Shaping a minibinder for an NlpC/P60 protein

The starting design is a helical minibinder of 66 residues. Its first and third helices lie against a surface made mostly of loops on the target, an NlpC/P60 domain-containing protein from Hydrogenovibrio. All structures and binding outcomes here are computed, not measured.

Target: MLARLPHFGKLSALLALAALQSLWLAGCASTPPKQVGYPIHHTQSYPKLKTNFANTQAVKKKLLREYSQWKQTPYRYGGETKKGIDCSAFVQTTFKQQFGLILPRTTKQQVTAGHYVPMSKLQPGDVVFFNIGLGVFNSGHHNGIYLGNHHFMHASSSEGVTISSLDNDFWRRHYWTARRIGTSLAQKP

Starting design: MDLTKDDREIIAEALSMAFAQAKEAGDRDGMREVLRVYGKVFLGDPKASPAVREQYRNMLKEFLAS

The two are predicted to dock like this:
Amino acid sequence: MLARLPHFGKLSALLALAALQSLWLAGCASTPPKQVGYPIHHTQSYPKLKTNFANTQAVKKKLLREYSQWKQTPYRYGGETKKGIDCSAFVQTTFKQQFGLILPRTTKQQVTAGHYVPMSKLQPGDVVFFNIGLGVFNSGHHNGIYLGNHHFMHASSSEGVTISSLDNDFWRRHYWTARRIGTSLAQKP
Amino acid sequence: MDLTKDDREIIAEALSMAFAQAKEAGDRDGMREVLRVYGKVFLGDPKASPAVREQYRNMLKEFLAS
């Protein structure tokens, strides 16, 4: 009877997984991600760092202040300035300027920051991600910052920095996931 | 054969990426062709956002300076 194969295969798989995990986790664990790091090291550079992310009205107000400074800024792949900015740079810039939090530069890196948030639990400040992807180019990841009431601000490639709705067919169809960043370490009571 | 909002989002992203990649590679002919197509698609489109017109002007300035 082959019922004992699961135990034999399980033991081999555990040893292989443990060896791979130990090597990779030990290497990765010794290099903590600085892009989502403590705002404490940068509090002197960011006088707006003391925002309580549980206060969603205060968070929304800061987000709308940033939006007013960037609205209509044209989209630019790889851009980081008022002459052109891309989706992840707009998210990165907003978090740095309003909250003193340094996010990684790319959408692919940002989607691993903080912790997962289901769509039903979205709050102002959550980062929403979309897969617009052509697949072949692996370049179709897009993101923005949730404002509440099904709206998010982002650098749209065709609209520039704008506010769009998660109820819009295009954005709803391409919705992927969301991350909550600001409640990690600095926001614990 | 009007472009939809979805078409504009996808096309604008693809052309912006192509321009950035051509510029990084020093491919001036590639930059010129992307500009030509970008202008053709968006400058004559009455539904195009002012932001894409400004993006076209900025890319043109970069091409001329390169």

On the binder's helix 1, Glu9 hydrogen-bonds to the target's serine loop (Ser156, Ser157 and Ser158) and rests against its Phe170 and Trp171. Helix 3 runs past target Pro74, Tyr75 and Arg76. Below, residues numbered above 66 are the target's and the rest are the binder's. Each candidate adds mutations to the template, the best design so far, and is compared with it.

What does Val52→Gln/Gln55→Met do to helix 3, where Val52 touches target Ser158, and Gln55 meets Arg76 and hydrogen-bonds to the Tyr75 backbone? Result: the candidate is predicted to bind far worse, with no reliable placement. Methionine cannot supply that hydrogen bond, which may contribute.

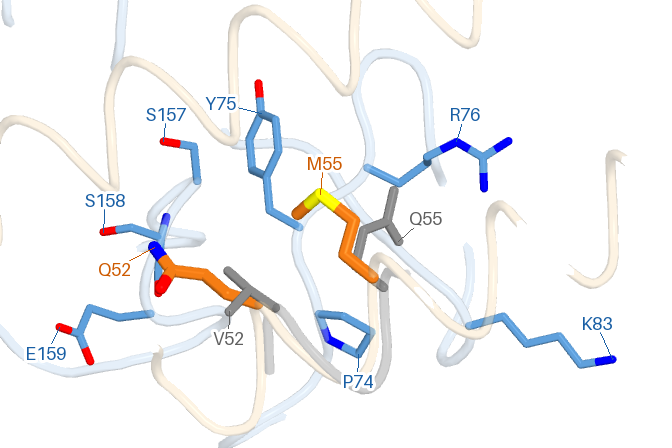
Val52→Gln/Gln55→Met on the template's pose near target Tyr75 and Ser158, with old side chains gray, new ones orange and target residues blue. The close-ups each come from a single predicted structure, whose polar contacts are dashed; a bond that most other predictions lack is treated as absent in the text.

Ala51 and Glu54 both touch target Pro74, and Ala51 also meets Glu159. How does Ala51→Glu/Glu54→Leu fare? Result: binding is less likely, by the model. Leu54 keeps Pro74, Glu51 meets Gln72, Glu159 and Gly160, and binder Ser49 loses Glu159. The neighboring acids may repel.

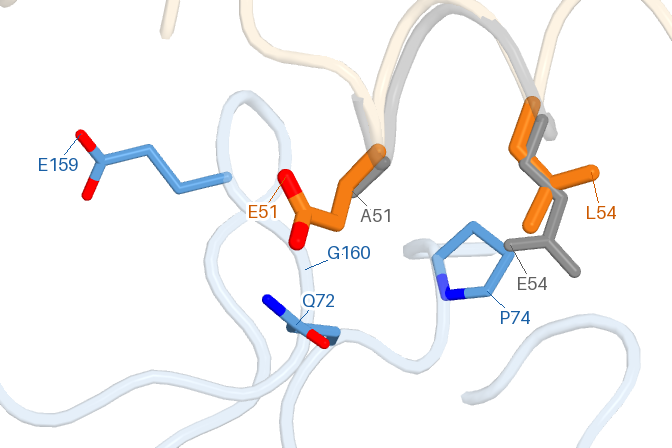
Ala51→Glu/Glu54→Leu beside target Pro74 and Glu159.

What if Glu9→Asp/Phe19→Tyr shortens the acid at the serine loop and alters a ring that grazes target Arg76? Result: predicted binding is worse. Tyr19 remains peripheral. Asp9 retains some hydrogen bonds but loses the packing on Phe170 and Trp171, suggesting that reach matters.

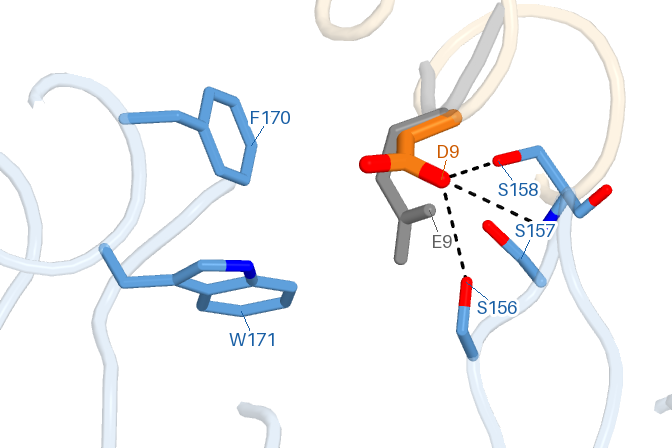
Glu9→Asp with the target's serine loop, Phe170 and Trp171.

Asp6 lies against target Phe170 and forms a salt bridge with Arg173. What follows from Asp6→Glu/Glu9→Arg? Result: the candidate is far less likely to bind, by the model, and its position is uncertain. Bulky, positive arginine probably suits the serines' hydrogen-bond donors poorly.

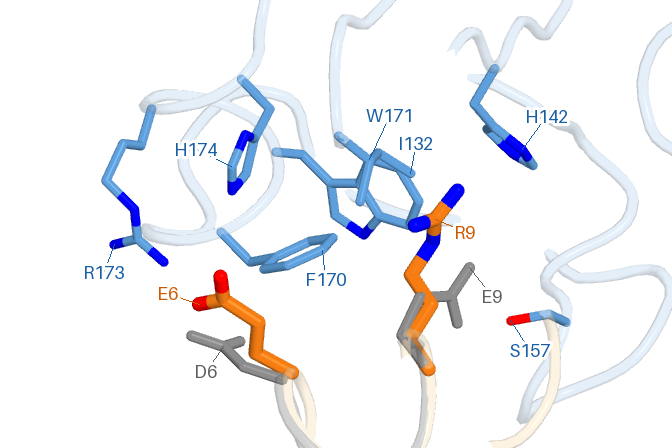
Asp6→Glu/Glu9→Arg on the template's pose near target Ser157, Phe170 and Arg173.

How about Asp6→Pro/Glu62→Met, which replaces the acids paired with target Arg173 and Arg76? Result: it is predicted to bind worse. Pro6 still touches Phe170 and Met62 lies along Arg76, but packing apparently does not make up for the salt bridges.

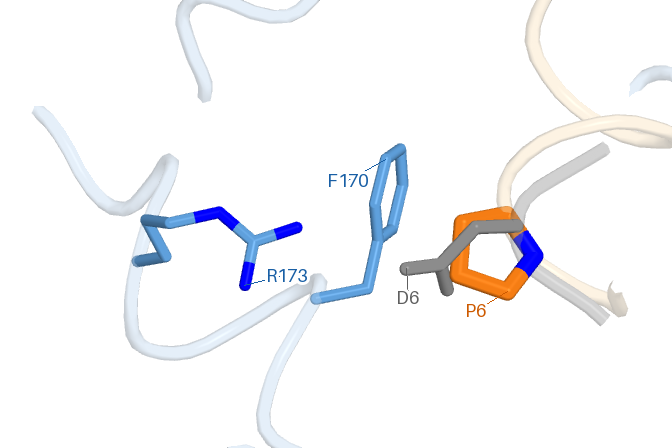
Asp6→Pro beside target Phe170 and Arg173.

Ser49, in a binder loop, contacts target Glu159. What happens when Ser49→Tyr/Glu62→Trp puts rings there and opposite Arg76? Result: predicted binding is far worse, with no dependable pose. Crowding, the missing acid or both could be responsible.

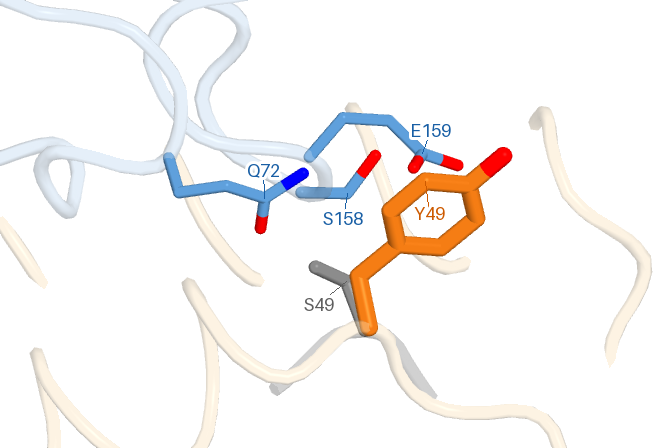
Ser49→Tyr on the template's pose near target Ser158 and Glu159.

Arg8 only brushes target Ser158, while Gln55 holds the Tyr75 backbone. What comes of Arg8→Ser/Gln55→Arg? Result: by the model, binding is far less likely. There are no trustworthy contacts to show why.

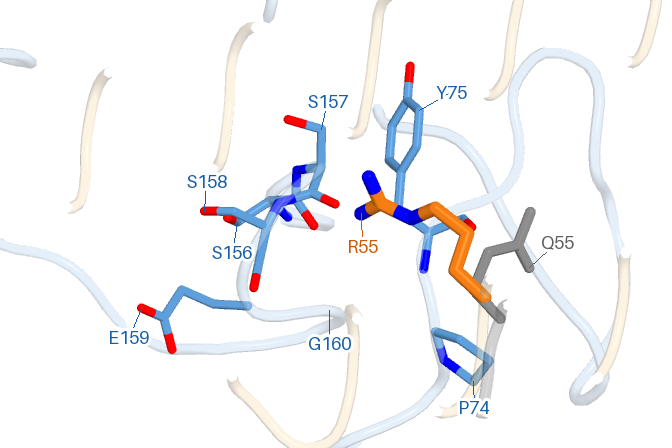
Gln55→Arg on the template's pose near target Pro74 and Tyr75.

What does Asp6→Glu/Glu9→Ser do by lengthening the acid near target Arg173 and shrinking the serine loop's partner? Result: the candidate is predicted to bind far worse and cannot be placed with confidence. Serine probably lacks the reach and charge to stand in for glutamate.

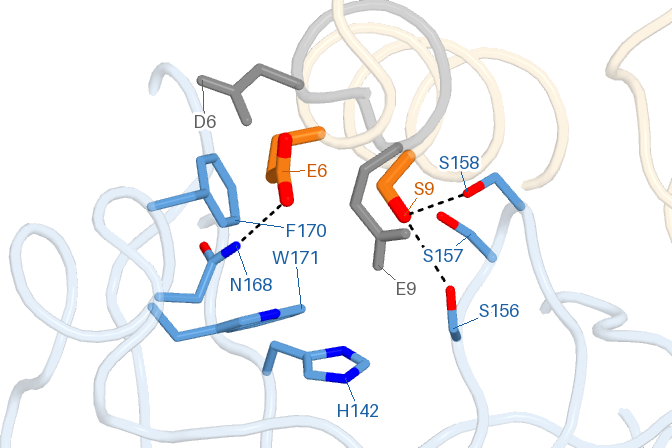
Asp6→Glu/Glu9→Ser with the target's serine loop and Phe170.

Glu54 rests on target Pro74, and Glu62 pairs with Arg76. How does Glu54→Asp/Glu62→Val compare? Result: it is less likely to bind, by the model. The binder shifts; Asp54 keeps Pro74, but Val62 finds no lasting partner. The lost salt bridge is a plausible cause.

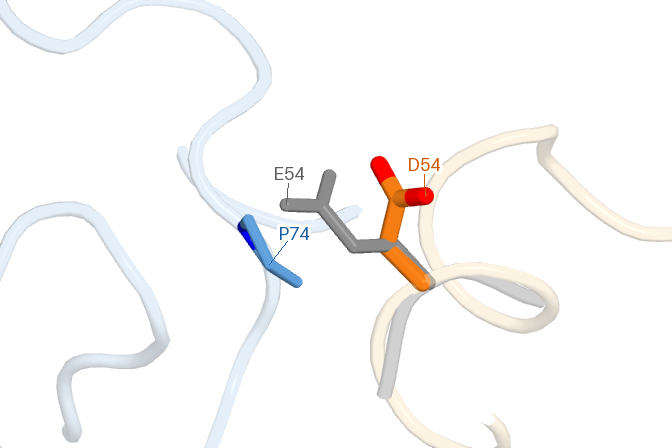
Glu54→Asp beside target Pro74.

What if Glu9→Lys/Phe19→Met reverses the charge at the serine loop and removes the ring near target Arg76? Result: predicted binding is far worse, and no clear pose emerges. Lysine cannot accept the serines' hydrogen bonds, a likely reason.

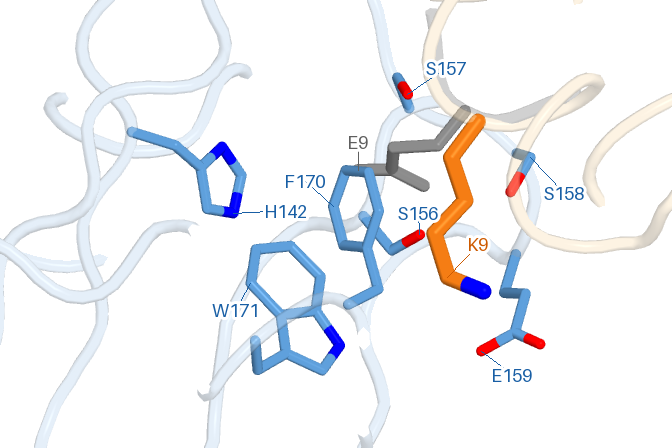
Glu9→Lys with the target's serine loop and Trp171.

Ala20 touches target Tyr77, and Asn58 hydrogen-bonds to the Lys83 backbone. What is the effect of Ala20→Gln/Asn58→Glu? Result: predicted binding is about the same, so the template stays. Gln20 keeps Tyr77, and Glu58 trades the hydrogen bond for packing on Lys83, suggesting some tolerance here.

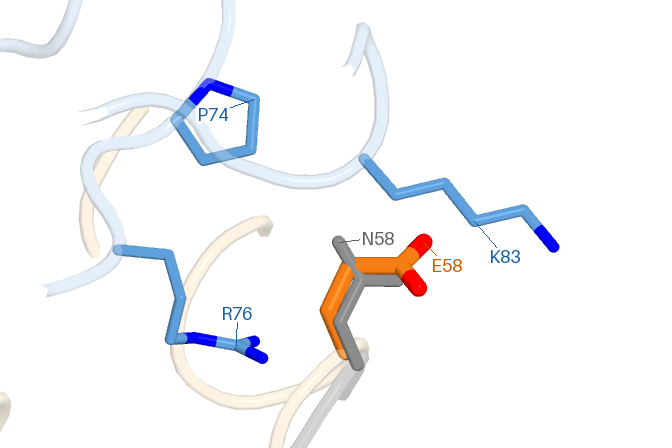
Asn58→Glu near target Arg76 and Lys83.

How does Arg8→Lys/Glu9→Pro fare, changing both a light contact with target Ser158 and the serine loop's main partner? Result: it is predicted to bind worse, without a credible placement. Proline has no hydrogen-bonding side chain and may distort helix 1.

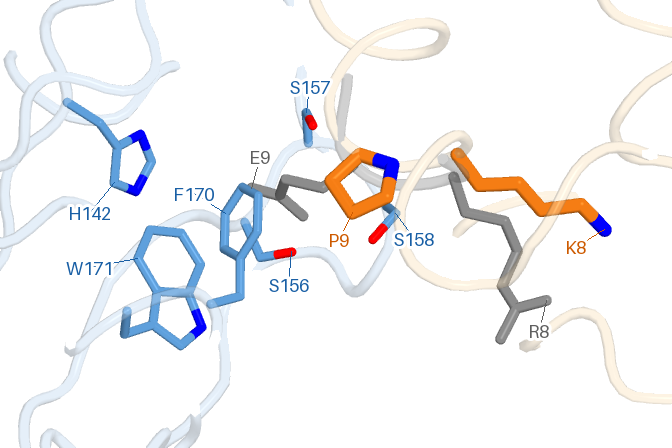
Arg8→Lys/Glu9→Pro on the template's pose by the target's serine loop.

Lys23 sits near the like-charged target Arg76. What about changing it along with Glu9, in Glu9→Lys/Lys23→Arg? Result: binding is far less likely, by the model, and the pose is unresolved. Position 23 stays positive, so the charge reversal at the serine loop is the likelier cause.

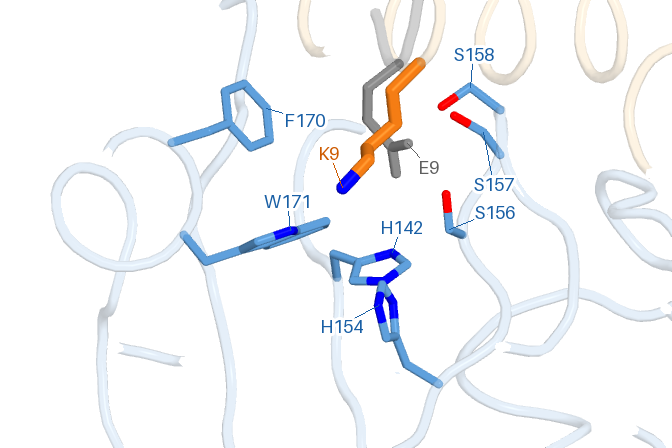
Glu9→Lys on the template's pose near target His142 and the serine loop.

What happens when Val52→Ala/Gln55→Arg trims the side chain against target Ser158 and makes the partner of Tyr75 positive? Result: predicted binding is worse. Ala52 only skims Ser158, and Arg55 keeps the backbone hydrogen bond but lies against positive Arg76. The binder shifts and Asp6 loses its salt bridge to Arg173, which may contribute.

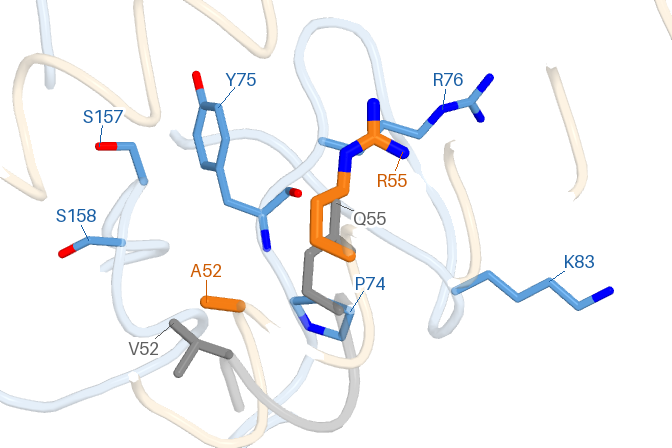
Val52→Ala/Gln55→Arg with target Tyr75, Arg76 and Ser158.

What comes of Glu9→Gln/Ser49→Thr, which turns the acid at the serine loop into an amide and adds a methyl group beside target Glu159? Result: the candidate is predicted to bind far worse, and where it sits is unclear. Glutamine matches glutamate in length, so the charge itself probably matters, though Thr49 may also play a part.

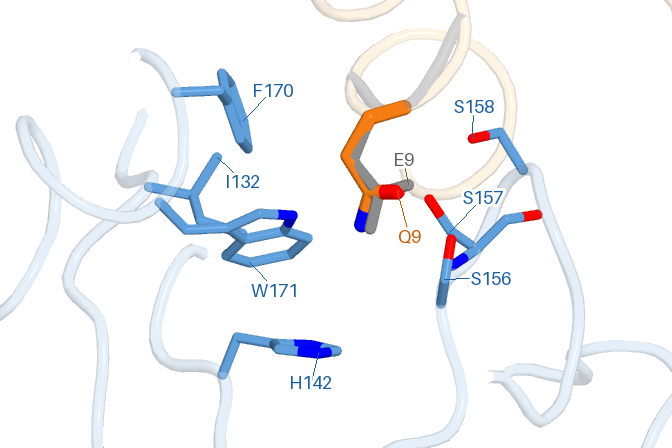
Glu9→Gln on the template's pose by the target's serine loop, Phe170 and Trp171.

Glu13, on helix 1, makes glancing contact with target Tyr75, Ile132, Ser139 and Ser157, while Val52 meets Ser158. How does Glu13→Leu/Val52→Ala do? Result: the candidate is predicted to bind better and becomes the template. Leu13 settles against Tyr75, Leu134 and Ser157, and binder Ile10 gains Ile132, while Ala52 hardly reaches Ser158. Leucine probably suits this largely nonpolar patch better than an acid, though neither mutation is tested alone.

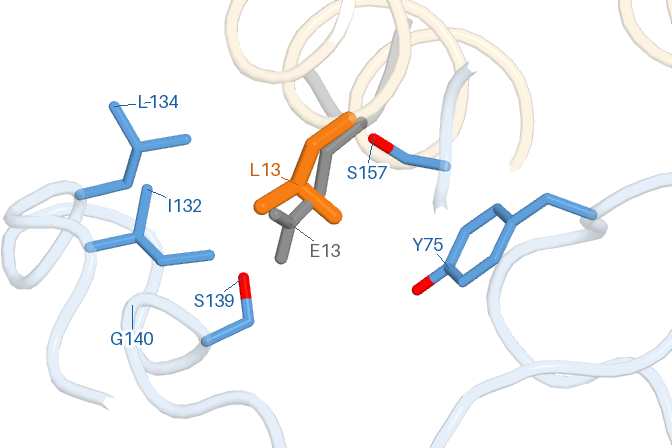
Glu13→Leu among target Tyr75, Ile132, Leu134 and Ser157.

In this template Ser16 and Gln55 both lean on target Tyr75, and they hydrogen-bond to the backbones of Tyr77 and Tyr75 respectively. What does Ser16→Asn/Gln55→Arg do? Result: binding is more likely, by the model, and both mutations are kept. Asn16 stays against Tyr75 but gives up the bond to Tyr77, while Arg55 holds the Tyr75 backbone and lies along like-charged Arg76. These contacts do not explain the gain. Arg55 also appears in two candidates predicted to bind worse, so its effect may depend on its neighbors, or the benefit may come from Asn16.

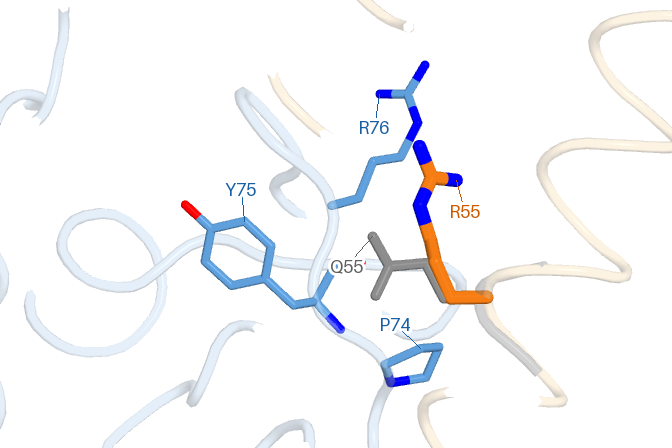
Gln55→Arg beside target Pro74, Tyr75 and Arg76, with the earlier binder laid onto the new pose.

The best design overall carries Glu13→Leu/Ser16→Asn/Val52→Ala/Gln55→Arg. It is predicted to bind far better than the starting design, and its interface is modelled with confidence.

Final design: MDLTKDDREIIALALNMAFAQAKEAGDRDGMREVLRVYGKVFLGDPKASPAARERYRNMLKEFLAS

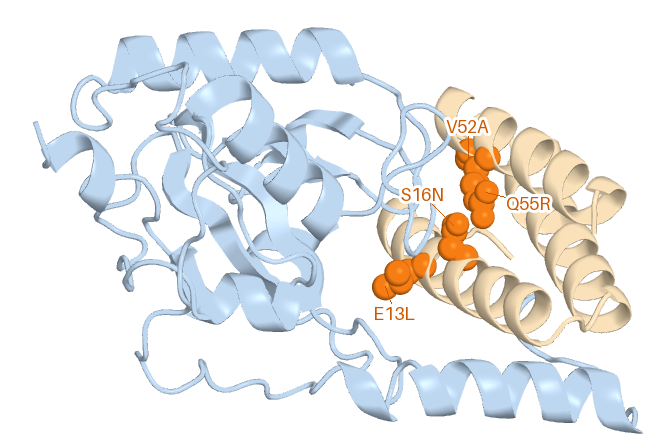
The whole final complex, with the target pale blue, the binder pale orange and the side chains that differ from the start as orange spheres.

What, then, does this target want from a binder? The predictions most consistently favor glutamate at binder position 9, with the charge to engage the serine loop and the length to reach Phe170 and Trp171. Every candidate that replaces it is predicted to bind worse, although each also carries a second mutation. Nearby, the favored design has nonpolar side chains, Ile10 and Leu13, on the patch formed by target Tyr75, Ile132 and Leu134.

On helix 3, the predictions favor an acid at position 62 to pair with target Arg76, and a side chain at 55 that can hydrogen-bond to the Tyr75 backbone. The best design keeps small residues at 49 and 51 beside target Glu159, while positions 20 and 58 seem more tolerant. The changes to avoid, by the model, are a shorter, neutral or positive residue at 9, a nonpolar one at 62 and probably an acid at 51.